The target was a MerR family transcriptional regulator from Thermotogota.

Target sequence: MEDRRKPSKEKASRPIPPDEANMPKFIISVAAKMLQLHPQTLRQYEKRGYVTPFRLGNLRLYSERDIHTINRIKELADEGIPTNGIDRILALERRIEELERLLEAYEIEIVSLKNRIRKEVPPLPVKIEVKSYEFQFYGESSKEEDEDTR

Starting minibinder sequence: GSDFNPENPTPEQIERVRENLRERAAEEGGDFSSEIRAGERKVASDDPAVTEADKGLARIFIPVLEEVQAEFQDPAFVERYLQ

Here is the predicted structure of the unmutated complex.
């Protein structure tokens, strides 16, 4: 039985950070050129709710996330997936991305909490003999301080 | 969903927008009066549908629009830019 696991990422494997990816940057003519689409198609995608560019009057500013979403729509359409399927896949992919962000945030918080707990546990096996510390230290040696390195 | 946080645009991000607006101004003219007024209405709006992120983005982009508009009213700038 062959292993059919797809690679989890393509050649362009850099995830887009959420806050940076959402910055409006590209006017409609630039975005259309980047995507090799007619500006009318971008307006149709906005009307359908696939992207929500930032608007000031007639000016539309697209983000890198918008560009990514539209490229994804093009890929799914090229595979012959009907519009209802594209809508569902995009919604699921957004949900996965949000859950991955939450997991990363929780992992960071868990590490922080574990480090605080370790620092609050008494680090010395010797309870009260601070003044005997110098005599005891010279005679032996080995100290397990690798946990307390930064 | 979560909106873009307007408190964190980098100078590089703002410069990219300025460059795009210059391209539009070179191709279609540098009159952004209606866009500037639309941004000012967003900033002043009490409509709960206008988010704080929208207002923050408008506050960031209004001066950029004004700057590019002023640049393209200056014939010396336009001459240098198109060369």
């Amino acid at each position: 039985m062959e292993d059919r696991r797809k690679p989890s990422k393509e050649k362009a494997s850099r995830p887009i950070p959420p806050d940076e990816a959402n910055m409006p940057k590209f006017i409609i003519s630039v975005a259309a050129k980047m995507l090799q689409l007619h500006p009318q198609t971008l307006r149709q995608y906005e009307k359908r709710g696939y992207v929500t560019p930032f608007r000031l009057g007639n000016l539309r500013l697209y983000s890198e996330r918008d560009i990514h979403t539209i490229n994804r729509i093009k890929e799914l359409a090229d595979e012959g997936i009907p519009t209802n399927g594209i809508d569902r896949i995009l919604a699921l992919e957004r949900r996965i991305e949000e859950l991955e962000r939450l997991l990363e945030a929780y992992e960071i918080e868990i590490v922080s909490l574990k480090n605080r707990i370790r620092k609050e546990v008494p680090p010395l096996p010797v309870k009260i003999e601070v003044k005997s510390y110098e005599f005891q230290f010279y005679g032996e040696s080995s100290k397990e301080e690798d946990e307390d390195t930064r | 969903g979560s909106d873009f946080n307007p408190e964190n645009p980098t100078p590089e991000q703002i410069e990219r927008v300025r460059e795009n607006l210059r391209e539009r101004a070179a191709e279609e003219g540098g009159d952004f009066s209606s866009e500037i007024r639309a941004g000012e209405r967003k900033v002043a709006s009490d409509d709960p549908a206008v988010t704080e992120a929208d207002k923050g983005l408008a506050r960031i982009f209004i001066p950029v629009l004004e700057e590019v508009q002023a640049e393209f009213q200056d014939p010396a700038f336009v001459e240098r830019y198109l060369q």

All structures and binding outcomes below were predicted, with no measurements behind them.

## Round 1: position 24

The first replacement was R to F at position 24, in binder helix 1, where the arginine lay against target L59. The predicted verdict was worse binding, and the starting design remained the baseline. The phenylalanine met target I27 instead, the binder shifted, and binder F4 lost target D19. A rigid ring may have been a poor substitute for the long, polar arginine.

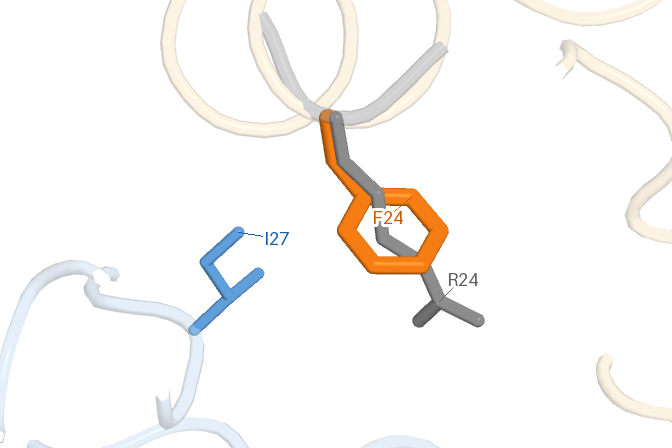
R to F at position 24 near target I27, with the old side chain gray, the new one orange and target residues blue. These views use one predicted model apiece and draw its polar contacts as dashes; a bond that most other predictions lack is treated as absent in the text.

## Round 2: position 20

Binder N20, in helix 1, hydrogen-bonded to the backbone of target K25 and touched target I27. On this prediction, N to V at position 20 strengthened binding, and it entered the baseline. Valine rested against target K25 and L61, while binder K42 gained a hydrogen bond to the backbone of target R55. These gains apparently outweighed losing the asparagine's contacts, along with those of binder V17 to target K25 and binder F61 to target M23.

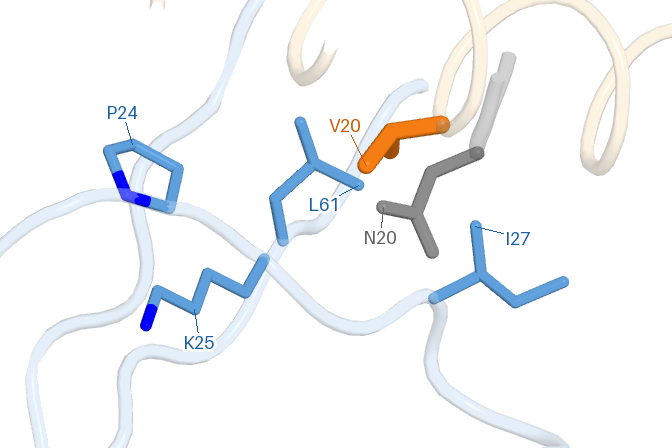
N to V at position 20, with target P24, K25, I27 and L61.

## Round 3: position 3

Binder loop residue D3 only grazed target P18, D19 and E20. Replacement of D to E at position 3 tended to leave modelled binding alone and was not kept. The longer glutamate reached target D19, but contact between acidic side chains probably offered little.

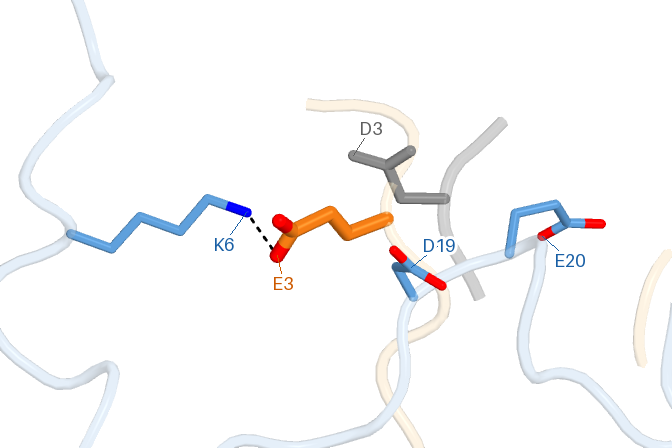
D to E at position 3, with target K6, D19 and E20.

## Round 4: position 9

P to Y at position 9 replaced a binder loop residue that had no consistent target contact. The variant showed poorer predicted binding than the baseline and was dropped. Tyrosine lay against target P18 and M23, but the binder moved, and its V20 exchanged target K25 for I27. That movement, or the loss of proline's backbone rigidity, may have cost more than the ring added.

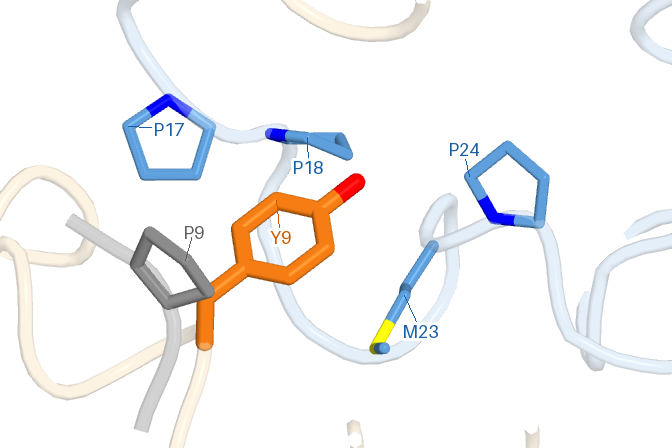
P to Y at position 9, with target P17, P18, M23 and P24.

## Round 5: position 42

Binder K42, in helix 2, hydrogen-bonded to the backbone of target R55 and touched target L56. The computed effect of K to M at position 42 was neutral, so lysine stayed. Methionine kept the L56 contact without the hydrogen bond, and its nonpolar surface may have made up the difference.

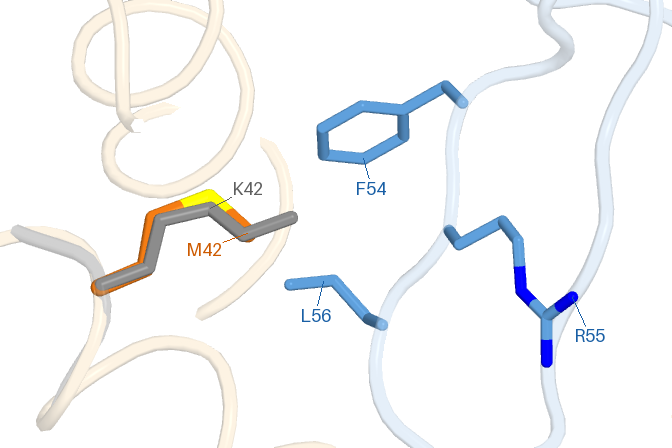
K to M at position 42, with target F54, R55 and L56.

## Round 6: position 24

R to K at position 24 changed the binder arginine beside target L59 while preserving its charge. The prediction classed it as affinity-reducing, and the baseline stood. Lysine touched both target I27 and L59, so lost contacts did not explain the result. Together with the phenylalanine variant, it suggested a preference for arginine's guanidinium group beyond charge alone.

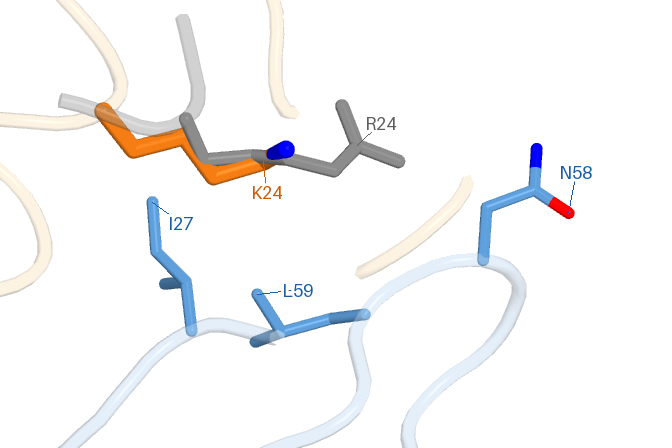
R to K at position 24, with target I27, N58 and L59.

## Round 7: position 20

V to L at position 20 enlarged the binder side chain resting on target K25 and L61. The computed verdict was worse binding, and valine was retained. Leucine met target I27 and V30 in a shifted pose. Binder P9 gained target M23 and binder V17 gained target L61, but binder R24 left target L59, binder K42 left target L56, and binder E27 lost a hydrogen bond to target S29. Accommodating leucine's branched end may have displaced these useful contacts.

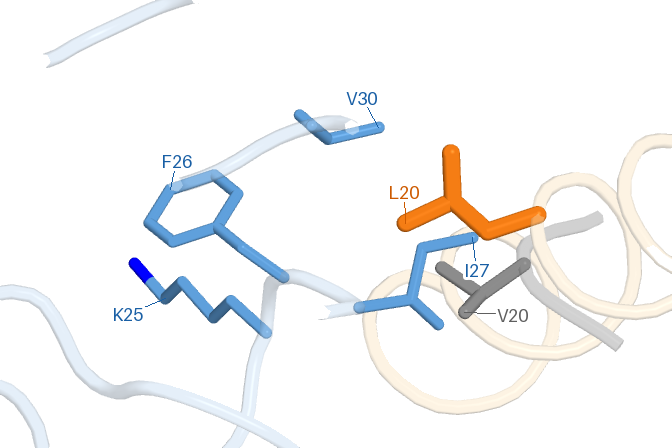
V to L at position 20, with target K25, F26, I27 and V30.

## Round 8: position 58

Binder A58, in helix 3, lay at the edge of contact with target F54 and L56. By prediction, A to G at position 58 made binding weaker than the baseline, and it was discarded. Glycine retained only a faint contact with target F54. Removing the methyl group probably destabilized the helix or left a small gap at this nonpolar surface.

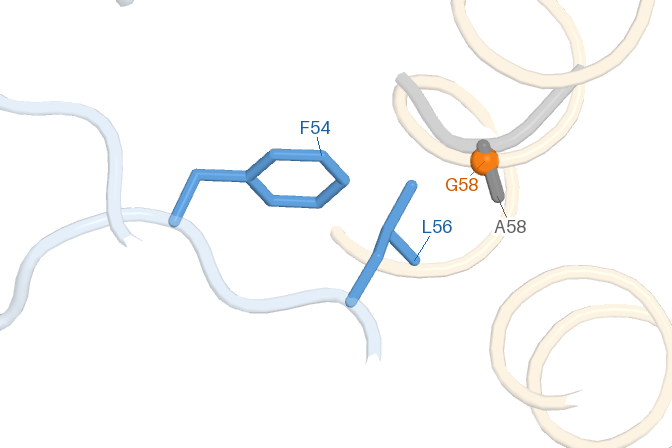
A to G at position 58, with target F54 and L56.

## Round 9: position 20

Next came V to M at position 20, where the binder valine touched target K25 and L61. It tended to leave predicted binding unchanged, and valine stayed. Methionine stretched across target K25, F26, I27 and V30 as the binder repositioned. Binder P9, V17 and E35 gained target M23, K25 and L59, respectively, while binder F4, R24 and E27 lost target M23, L59 and S29. The flexible, unbranched chain seemed to fit more easily than leucine, with gains and losses roughly cancelling.

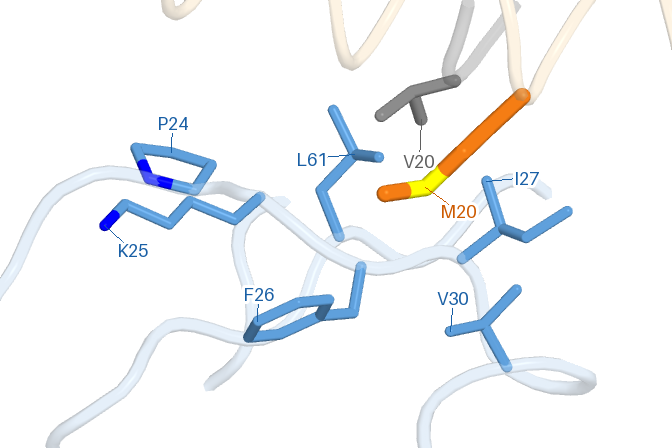
V to M at position 20, with target P24, K25, F26, I27, V30 and L61.

## Round 10: position 35

E to I at position 35 replaced a glutamate in binder helix 2 that lay against target L56. The variant showed better predicted binding and became the baseline, with V20 carried along. Isoleucine contacted both target L56 and L59, and binder R24 gained a hydrogen bond to target N58. A nonpolar side chain likely suited these strand leucines better than a carboxylate, which is costly to shield from water.

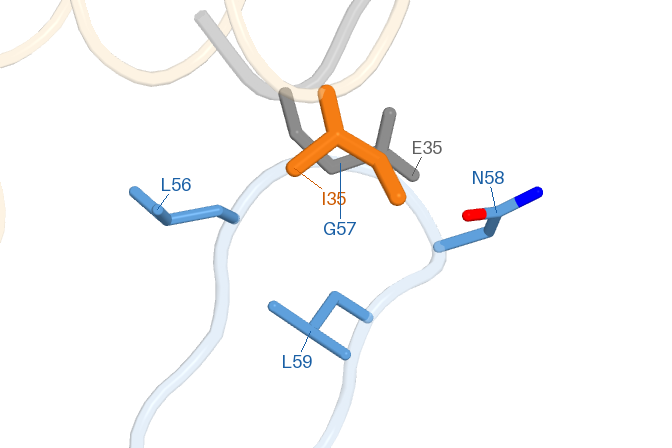
E to I at position 35, with target L56, G57, N58 and L59.

## Round 11: position 1

At the binder's N terminus, G1 only brushed target D19. The effect of G to Y at position 1 on predicted binding was neutral, and it was not adopted. Tyrosine reached target N22 and F54, but the cost of ordering a mobile chain end may have offset those contacts.

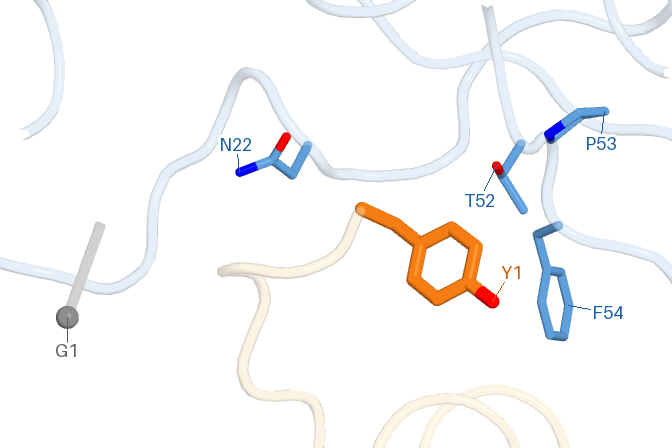
G to Y at position 1, with target N22, T52, P53 and F54.

## Round 12: position 61

Binder F61, in helix 3, sat among target P24, F54, L56 and L61. F to E at position 61 was classed as strongly affinity-reducing in the prediction and was rejected. The variant could not be placed reliably on the target, leaving its contacts unknown. The likely cause was the introduction of a charge into a nonpolar patch that the ring had covered.

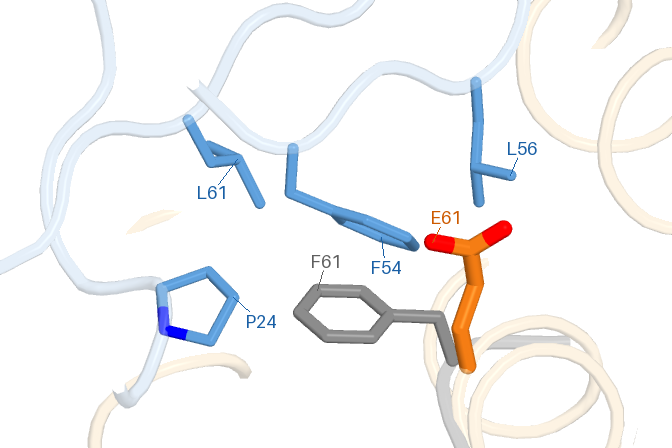
F to E at position 61, overlaid on the baseline pose with target P24, F54, L56 and L61.

## Round 13: position 61

F to L at position 61 put an aliphatic side chain where the binder ring met target P24, F54, L56 and L61. The modelled verdict was worse binding, and phenylalanine remained. Leucine kept all these partners except target P24, and binder V20 lost target L61. The milder penalty than with glutamate suggested that nonpolar character mattered most, with the ring's size and shape adding further benefit.

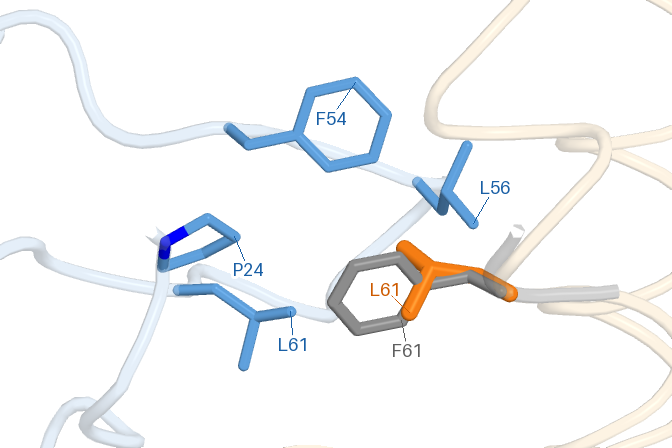
F to L at position 61, with target P24, F54, L56 and L61.

## Round 14: position 38

Binder A38, in helix 2, rested against target L56. On this prediction, A to Q at position 38 weakened binding, so the baseline was unchanged. Glutamine contacted target G57 instead, and binder F61 also lost target L56. The close approach to that leucine probably left room for only a small side chain.

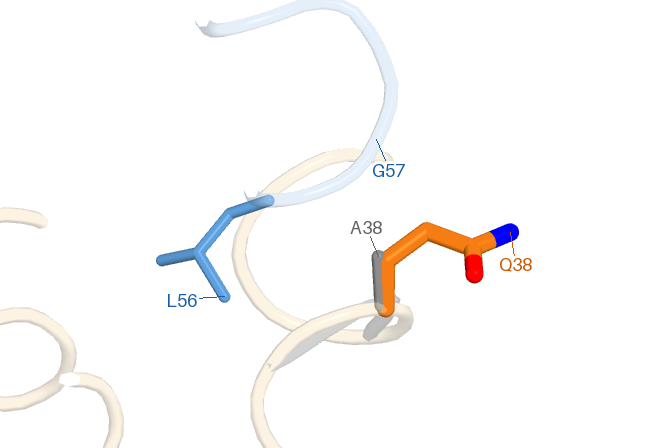
A to Q at position 38, with target L56 and G57.

## Round 15: position 16

Binder R16, in helix 1, formed a salt bridge with target E20 and touched target M23, but lay near the like charge of target K25. The replacement was R to E at position 16, which greatly worsened predicted binding and was not kept. Glutamate formed a salt bridge with target K25 but gave up E20 and M23, and binder A38 lost target L56. The arginine's interactions were apparently worth much more than turning a nearby repulsion into an attraction.

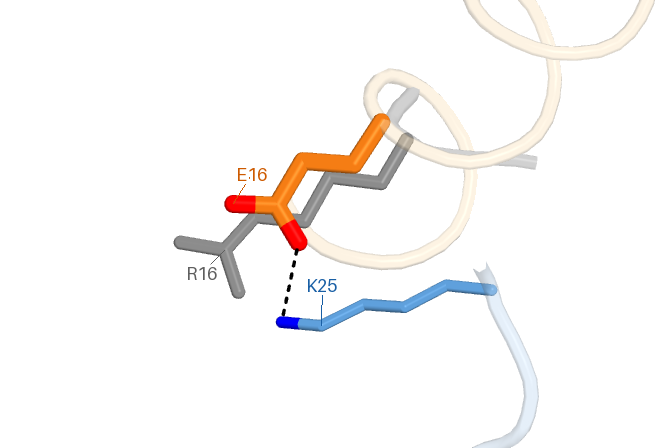
R to E at position 16, with target K25.

## Round 16: position 20

V to Q at position 20 replaced a binder valine that now touched target K25, F26 and L61. The variant showed better predicted binding and became the baseline, retaining I35. Glutamine hydrogen-bonded to the backbone of target K25 and I27 and lay against I27 and V30. As the pose shifted, binder P6, P9 and V17 gained target D19, M23 and K25, respectively. Binder F4 and Q13 left target M23, and binder R16 no longer sat close to target K25. Glutamine probably combined a reach that asparagine lacked with an amide that valine, leucine and methionine could not offer.

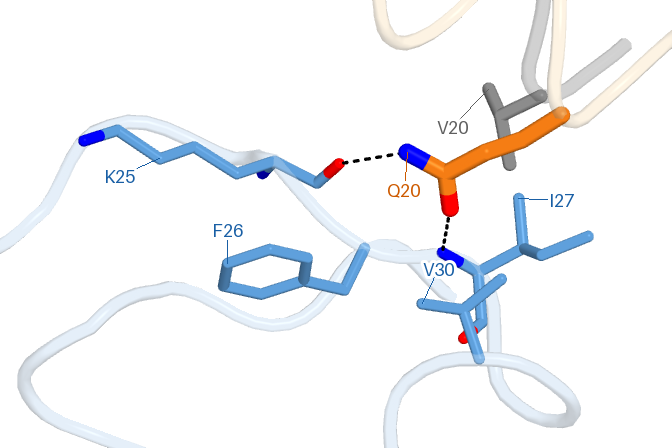
V to Q at position 20, with target K25, F26, I27 and V30.

## Round 17: position 54

Binder D54, in helix 3, made only marginal contact with target F54. The computed effect of D to Y at position 54 was strongly negative, and the baseline stood. No dependable binding arrangement emerged, so contacts could not explain the loss. The bulky ring may have crowded the approach to target F54.

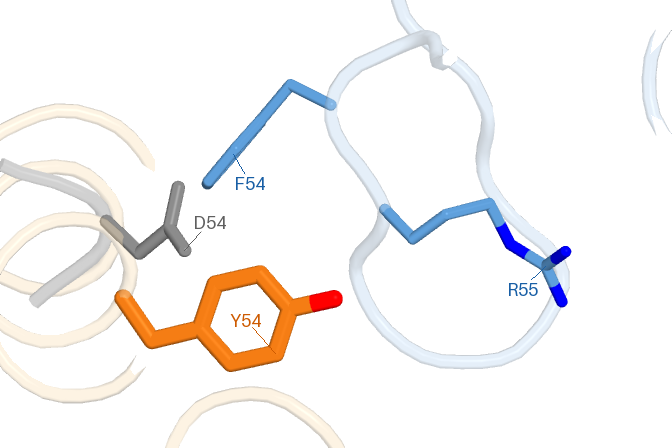
D to Y at position 54, overlaid on the baseline pose with target F54 and R55.

## Round 18: position 54

D to N at position 54 removed the charge from the binder residue grazing target F54, with little change in size. It was predicted to be affinity-neutral and was not carried forward. Asparagine settled against target F54, binder V17 gained target L61 and binder K42 gained target L56, while binder P6 lost target D19. Set beside the tyrosine result, this suggested that size mattered more than charge here.

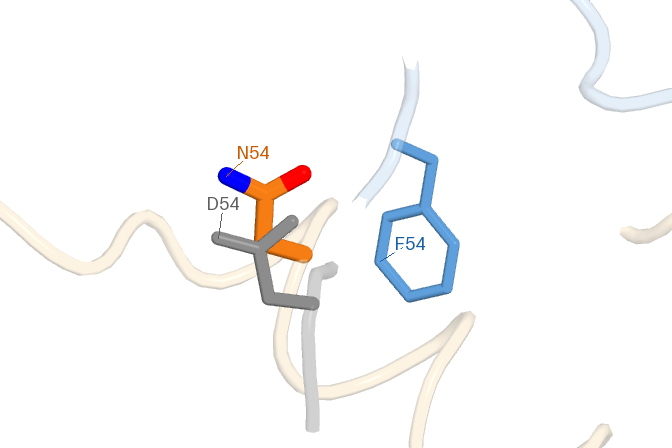
D to N at position 54, with target F54.

## Round 19: position 10

T to S at position 10 altered a binder loop residue with no persistent target contact. The predicted verdict was steady binding, and threonine was kept. Serine likewise found no lasting partner, so the missing methyl group probably had little bearing on the interface.

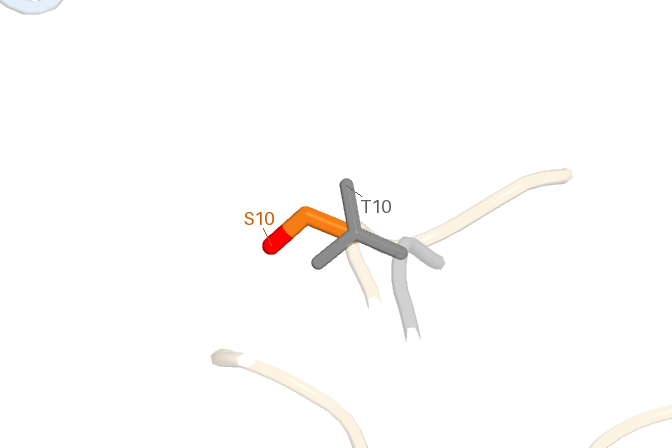
T to S at position 10, with no target residue near enough to show.

## Final design and target preferences

The best design was the baseline from round 16, which differed from the start by N to Q at position 20 and E to I at position 35. Its predicted binding was far better than that of the starting design, and its interface was modelled with confidence.

Final sequence: GSDFNPENPTPEQIERVREQLRERAAEEGGDFSSIIRAGERKVASDDPAVTEADKGLARIFIPVLEEVQAEFQDPAFVERYLQ

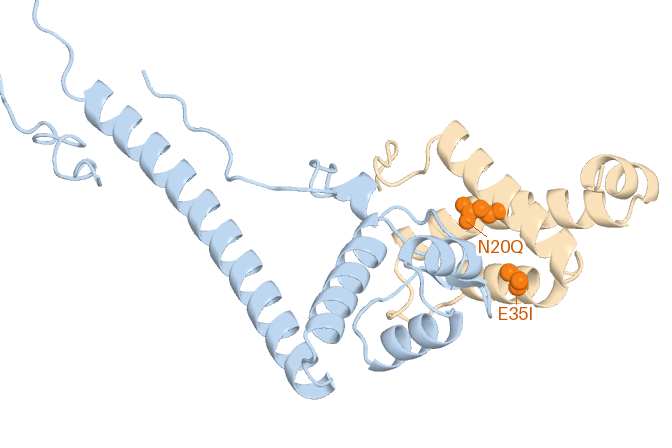
The final complex, with the target pale blue, the binder pale orange and the replaced side chains, Q20 and I35, as orange spheres.

The predictions favored a binder that covered the target's nonpolar strand residues. In the final model, binder I35 lay on target L56 and L59, binder L21 and L65 on target L59, binder L57 on target P24 and F54, and binder F61 on target L61. Isoleucine was preferred to glutamate at position 35, and phenylalanine to leucine or glutamate at position 61. Alongside this patch, binder P6, P9 and V17 met target D19, M23 and K25, respectively.

They also favored polar side chains able to reach specific partners. Glutamine at binder position 20 bonded to the backbone of target K25 and I27, and arginine at position 24 bonded to target N58. Binder K42 reached the backbone of target R55, although methionine had served about as well. Alanine was preferred at binder positions 38 and 58, and a compact side chain at position 54.

The binder replacements most disfavored by the predictions were an acidic residue at position 61, reversal of the positive charge at position 16 and a bulky ring at position 54. Extra contacts from loop positions 1, 3 and 9 brought no predicted benefit. The gains came instead from matching helix side chains to the target's leucines and to the loop around its K25 and I27.